Interviewer: The binder, a nanobody, covers a patch of sulfiredoxin made of several strands and a neighbouring helix.

The target sequence is: MANKKTEDTSTSIHSGHIQDVHTMPMKYLIRPFPSELDQNKVKSLMETLEDKELESSVPPIDVLWIKGREGGDYFYSFGGCHRYEAHKVLSRENIKVKLVRGNQEMLRTYLGASTPNLK

The starting nanobody is: DVQLQESGGGLVQAGGSLRLSCAASGSTSSDYIMGWWRQAPGKEREFVARILFGLTTSLADSVKGRFTISIDSAENTLALQMNRLKPEDTAVYYCFASVYREYWGQGTQVTVSS

Folding the sequences together gives this model.
Amino acid sequence: MANKKTEDTSTSIHSGHIQDVHTMPMKYLIRPFPSELDQNKVKSLMETLEDKELESSVPPIDVLWIKGREGGDYFYSFGGCHRYEAHKVLSRENIKVKLVRGNQEMLRTYLGASTPNLK
Amino acid sequence: DVQLQESGGGLVQAGGSLRLSCAASGSTSSDYIMGWWRQAPGKEREFVARILFGLTTSLADSVKGRFTISIDSAENTLALQMNRLKPEDTAVYYCFASVYREYWGQGTQVTVSS
Repeated sequence: MANKKTEDTSTSIHSGHIQDVHTMPMKYLIRPFPSELDQNKVKSLMETLEDKELESSVPPIDVLWIKGREGGDYFYSFGGCHRYEAHKVLSRENIKVKLVRGNQEMLRTYLGASTPNLK
Repeated sequence: DVQLQESGGGLVQAGGSLRLSCAASGSTSSDYIMGWWRQAPGKEREFVARILFGLTTSLADSVKGRFTISIDSAENTLALQMNRLKPEDTAVYYCFASVYREYWGQGTQVTVSS
């Protein structure tokens, strides 16, 4: 797998295959499933996040980025509950994410009949 | 609610530069996906550039290497620096902001003469 961290401004032929890592506000994450938390894992991640040399080793959480039918942007997160909780307990405003472009059909694989009609 | 007001449009000769600004009021611009779309006469509105939450940028292929998008958090403004302008860049340029719904400005005219 090619690592495309450096953006190529002359062409973007393969840009649709590049996984984009970003920092985003936690308040926009939509997490529709309850979390099952191991408090020892949360505590360990909090210690890692507060260690300047180790913080970068915390992987970004996967986030499904969906454009609604009226142009709204929606950011769904289904995994990474311990990383999310560690950031929340530390009162972090932002979290590293890996944005994956998605659509209503992909969302339906997670939510089934409960999938909202996103605007 | 967010209100958006564009400025900086005008007439410029091919090869020249313009800087568009978009003042955001009612909310903080770094909390949004912000960007620019444009519409030339007789054409559909097309994507130009976006910046996610003040951090990561993405540009249309037709403007890469010529245009730069940025946010000034202190002024709560979005900017589009347009260099090496071509006649095909002539359009009304619209500022937008998005999360959960879209907000659009009124548009500013950019005309590039040959």

How do they meet?

Designer: The binder's CDR1 and CDR2 loops lie against the target's Tyr28, Trp65, Phe75 and His22 to Pro25, while CDR3 reaches Tyr28 and Gly71 to Tyr74. Numbering is sequential along each chain, not an antibody scheme. All structures and binding effects here are computed, and none has been tested experimentally.

Interviewer: Is R50K, in CDR2, good or bad for binding?

Designer: Bad, the prediction says. The binder's Arg50 only grazes the target's Trp65, yet lysine leaves no reliable pose despite keeping the charge. So faint a contact doesn't explain the loss.

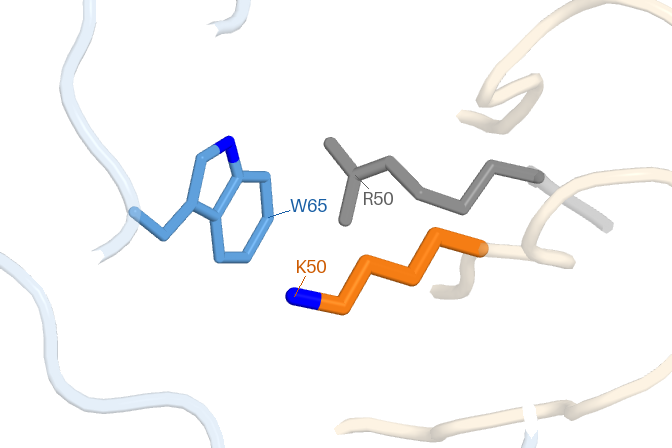
R50K beside the target's Trp65, with the old side chain gray, the new one orange and target residues blue. In every panel, a dashed line is a polar contact in that particular model; some don't hold up in repeat predictions, and the text doesn't count them.

Interviewer: After V99W and Y100L in CDR3, how does the binder compare?

Designer: It is predicted to bind worse. Its Val99 rests on the target's Tyr28, while its Tyr100 packs against and hydrogen-bonds with Tyr28 and Tyr74. The variant's placement is uncertain, and neither edit can be blamed individually.

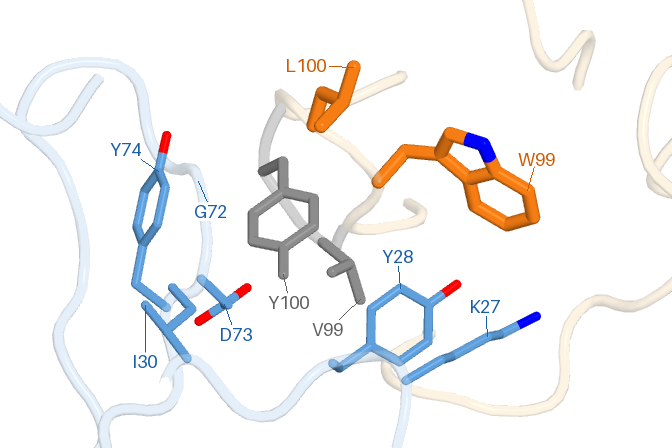
V99W and Y100L laid onto the earlier pose, near the target's Tyr28, Asp73 and Tyr74.

Interviewer: Does L52T, in CDR2, make a better binder?

Designer: No, a worse one in the model. The binder's Leu52 leans on the target's Trp65, and threonine gives no dependable pose. It is probably too short and polar to cover that ring.

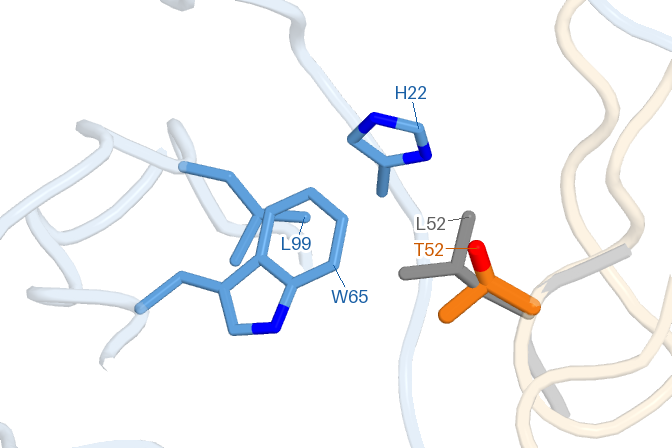
L52T with the target's His22, Trp65 and Leu99.

Interviewer: How does Y100R alone compare in affinity?

Designer: Its predicted affinity falls short, and its pose is unsettled. In this design, the binder's Tyr100 bridges the target's Tyr28 and Tyr74, a fit that flexible arginine may not reproduce.

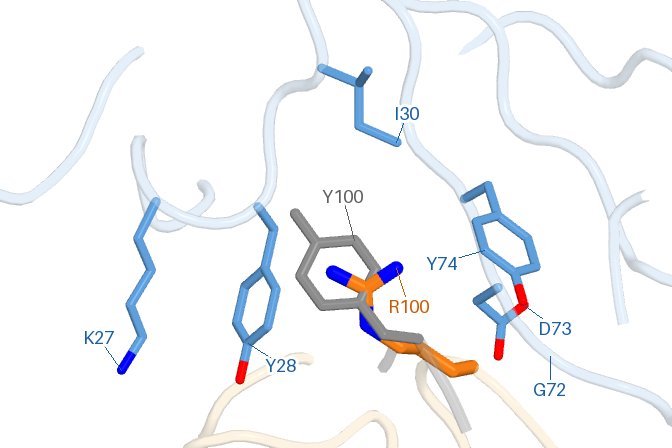
Y100R with the target's Tyr28, Asp73 and Tyr74.

Interviewer: Good or bad: F53V, in CDR2?

Designer: Bad for predicted binding. The binder's Phe53 nestles among the target's Met24, Pro25, Tyr28 and Phe75. Valine yields no trustworthy pose, presumably because it cannot fill that hydrophobic space.

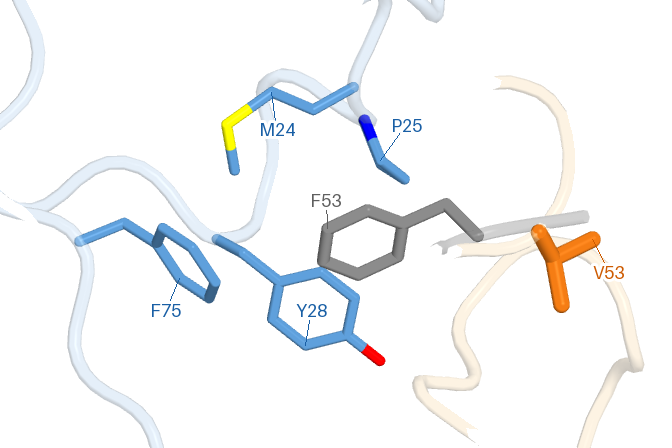
F53V laid onto the earlier pose, among the target's Met24, Pro25, Tyr28 and Phe75.

Interviewer: Following L52F, how does binding compare?

Designer: It is predicted to be better, making this the best design so far. The binder's Phe52 keeps the target's Trp65 and adds His22 and Leu99, suggesting that a broad ring suits this spot. The pose shifts, bringing the binder's Leu55 onto the target's Met24 and its Thr56 onto Thr23, while its Tyr100 loses backbone hydrogen bonds to Asp73 and Tyr74.

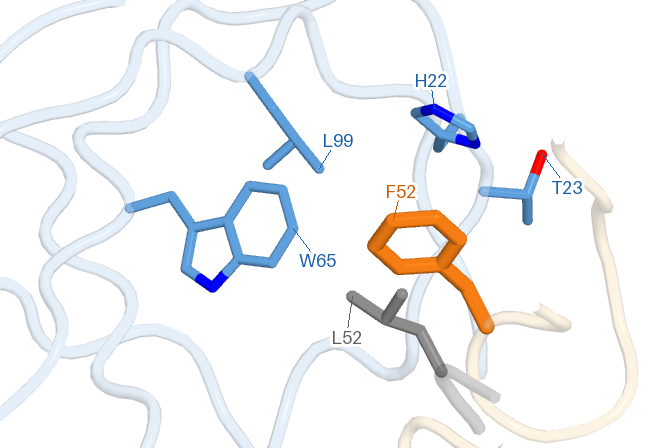
L52F with the target's His22, Trp65 and Leu99.

Interviewer: Do S58K in CDR2 and Y100N improve on that?

Designer: No, predicted binding is about the same, so neither is kept. Like the serine, the binder's Lys58 only skims the target around His22, while its Asn100 gives up packing on Tyr74. The pose moves, and the binder's Phe52 gains the target's Phe75 as two contacts with Tyr28 disappear. These changes may cancel out.

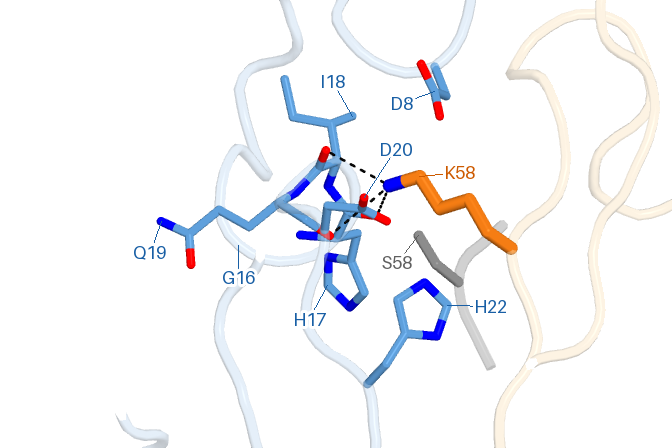
S58K near the target's Gln19, Asp20 and His22.

Interviewer: How does E102Q, in CDR3, compare in affinity?

Designer: It falls far short in the prediction, with no reliable pose. In the best design so far, the binder's Glu102 touches the target's Gly71 and forms a salt bridge with Lys67. Glutamine is similar in size but neutral, so the charge probably matters.

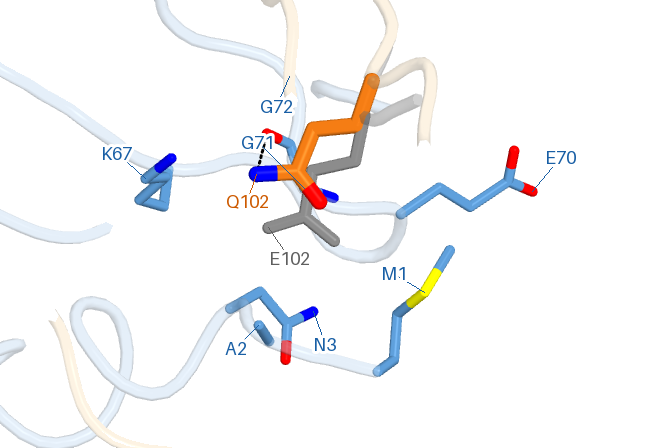
E102Q near the target's Lys67 and Gly71.

Interviewer: Are F52Y and T56N, both in CDR2, good or bad?

Designer: Very bad, by the prediction, and the pose is unresolved. The binder's Thr56 hydrogen-bonds to the target's His22 and the backbone of Thr23. Asparagine may miss that geometry, or the new hydroxyl may fit poorly by Trp65 and Leu99. The trial can't separate these possibilities.

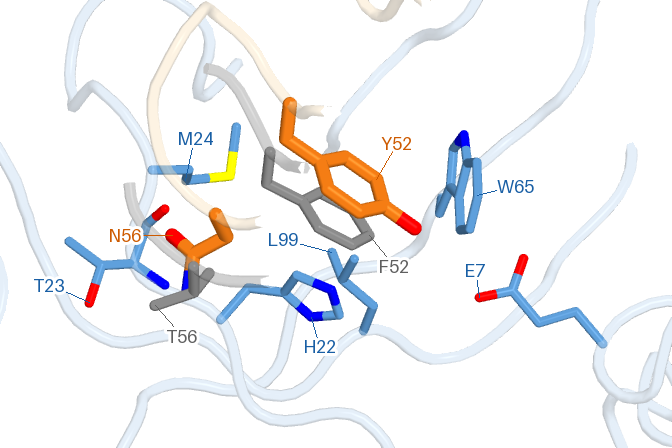
F52Y and T56N with the target's His22, Thr23, Trp65 and Leu99.

Interviewer: With Y100G and E102Q, how does the binder compare?

Designer: It is predicted to bind far worse, without a settled pose. The edits remove the ring against the target's Tyr74 and the charge facing Lys67. E102Q alone already does great harm, so glycine's share is unknown.

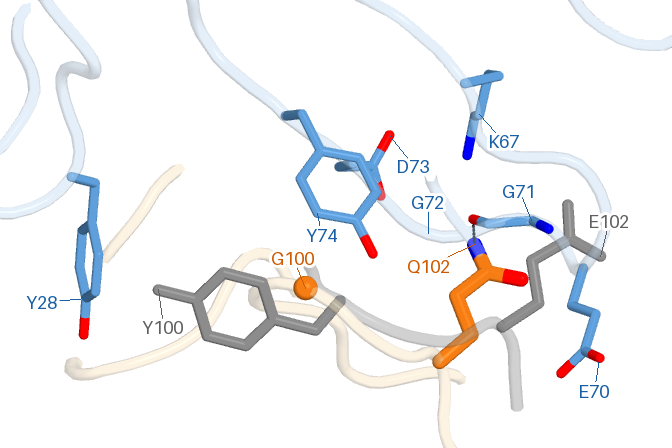
Y100G and E102Q near the target's Lys67, Gly71 and Tyr74.

Interviewer: Does I33V, in CDR1, make a better binder?

Designer: No, a worse one, as modelled. The binder's Ile33 touches the target's Trp65, Asp73 and Phe75, whereas valine, one carbon smaller, reaches only Phe75. A new hydrogen bond from the binder's Ser98 to the target's Asp73 backbone apparently doesn't compensate.

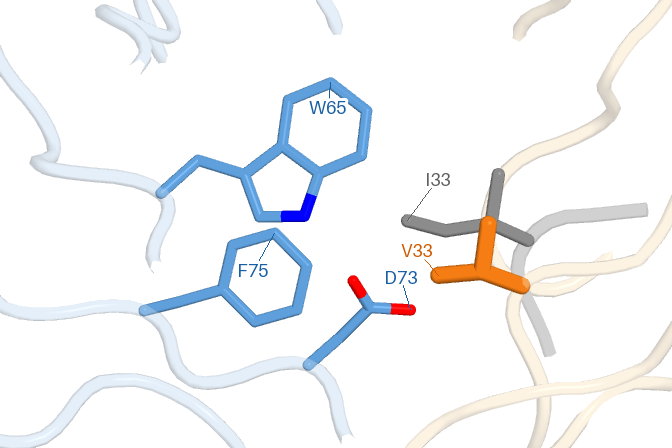
I33V with the target's Trp65, Asp73 and Phe75.

Interviewer: How does F52D with F53Y compare in affinity?

Designer: Predicted affinity falls far below the best design so far, and no credible pose emerges. The edits put a charge by the target's Trp65 and Leu99, and a hydroxyl near Met24 and Phe75. Either could disrupt this largely nonpolar packing.

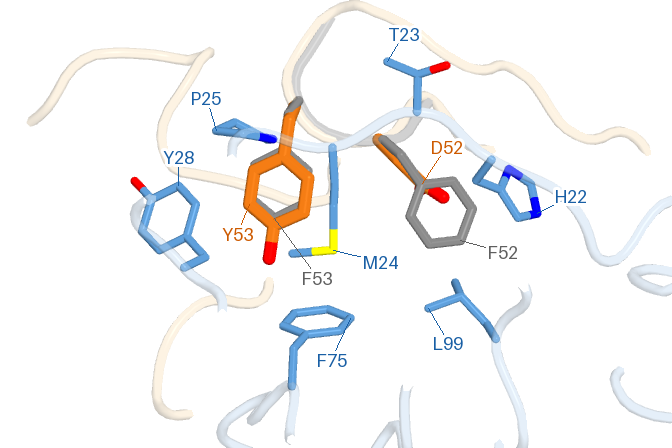
F52D and F53Y laid onto the earlier pose, near the target's Met24, Phe75 and Leu99.

Interviewer: Good or bad: S98Y, in CDR3?

Designer: Very bad for predicted binding. The binder's small Ser98 hydrogen-bonds to the target's Lys67 and Asp73. Tyrosine has no dependable pose, probably because its ring crowds the site and pushes the hydroxyl too far out.

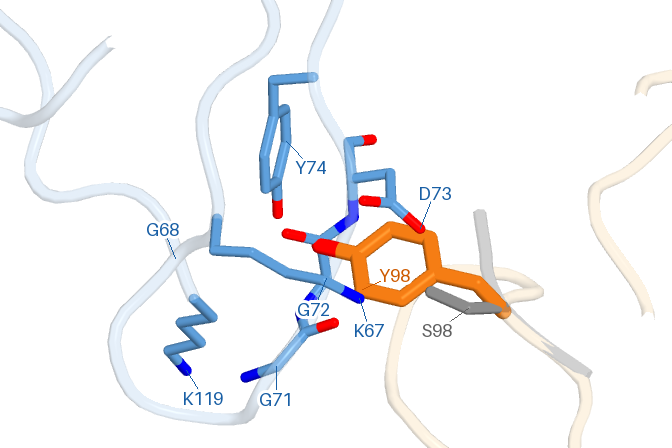
S98Y laid onto the earlier pose, near the target's Lys67 and Asp73.

Interviewer: Following V99Y and Y100R, how does binding compare?

Designer: It is predicted to be better, and both edits are carried forward. The binder's Tyr99 keeps valine's contact with the target's Tyr28 and its backbone bond to Asp73. The binder's Arg100 still packs on Tyr74 and adds a hydrogen bond to Asp73's backbone. Its Leu55 gains the target's Pro25, and its Asp31 trades one hydrogen bond to Tyr28 for another.

Y100R alone is predicted to hurt the starting design, so its effect seems to depend on Tyr99, the shifted pose that comes with Phe52, or both.

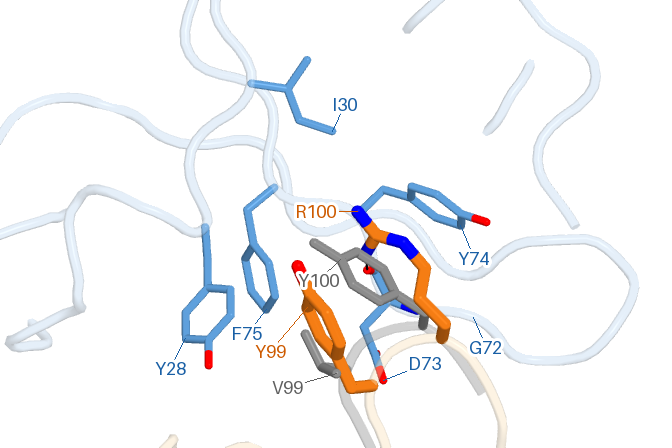
V99Y and Y100R with the target's Tyr28, Asp73 and Tyr74.

Interviewer: Does T57A, in CDR2, make a better binder?

Designer: Yes, the prediction says it does, and it is kept. The binder's Thr57 has no stable contact with the target, and alanine merely brushes His22, so the contacts don't account for the gain.

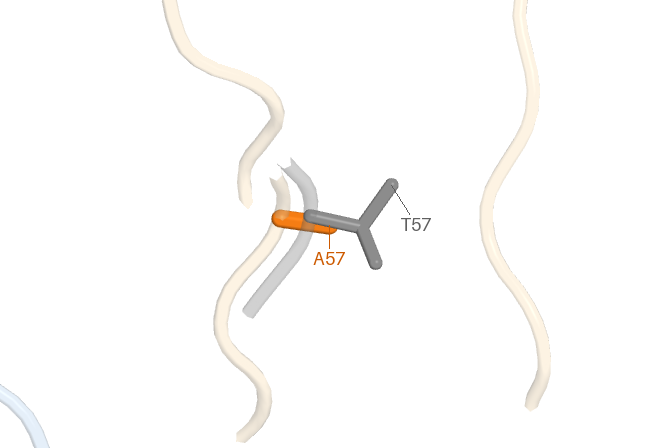
T57A, with no target residue close enough to be drawn.

Interviewer: How does L55M, also in CDR2, compare in affinity?

Designer: It falls short in the model, so leucine stays. Methionine keeps the packing on the target's Thr23, Met24 and Pro25 and adds Asn94, but the binder's Asp31 loses its hydrogen bond to Tyr28. That loss, or methionine's flexibility, may outweigh the extra reach.

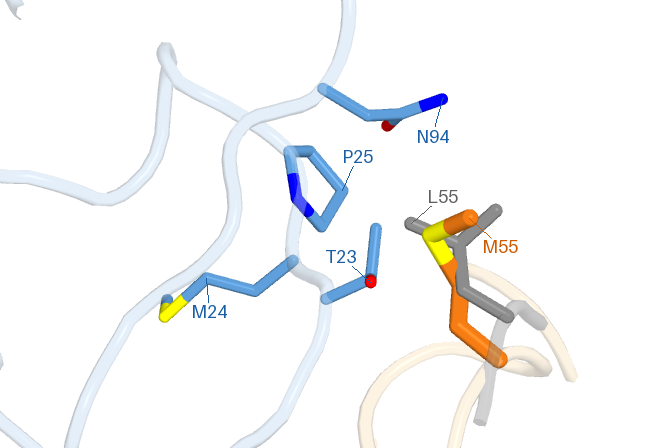
L55M with the target's Thr23, Met24, Pro25 and Asn94.

Interviewer: Which design is best overall?

Designer: The one carrying L52F, T57A, V99Y and Y100R. It is predicted to bind far better than the start, with a confidently modelled interface.

Its sequence is: DVQLQESGGGLVQAGGSLRLSCAASGSTSSDYIMGWWRQAPGKEREFVARIFFGLTASLADSVKGRFTISIDSAENTLALQMNRLKPEDTAVYYCFASYRREYWGQGTQVTVSS

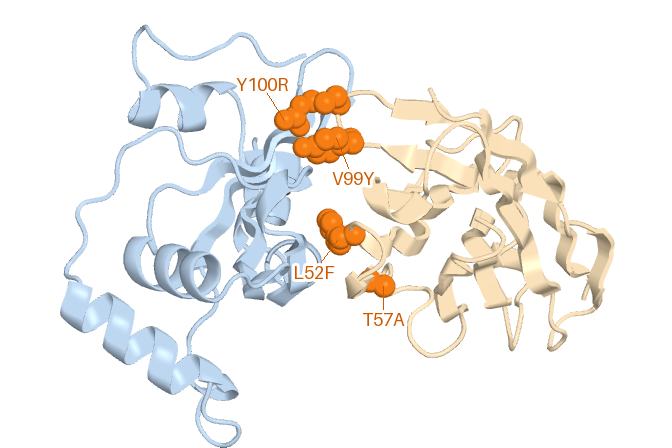
The final complex, with the target pale blue, the binder pale orange and side chains that differ from the start as orange spheres.

Interviewer: What does this target want from a binder?

Designer: The predictions favor a well-filled hydrophobic core: phenylalanines at binder positions 52 and 53, flanked by Ile33 and Leu55, covering the target's Trp65, Phe75, Leu99, Met24 and Pro25.

Around it, they favor a negative charge at binder position 102 and a small hydrogen-bonding side chain at 98, both facing the target's Lys67. The binder's Asp31 and Thr56 bond to the target's Tyr28 and His22, respectively. Its Tyr99 and Arg100, favored as a pair, lie against the target's Tyr28, Asp73 and Tyr74. Arginine at 50 and alanine at 57 are preferred for unclear reasons.

They argue against shrinking the core side chains or making them polar, neutralizing the binder's Glu102, and putting a bulky ring at its position 98.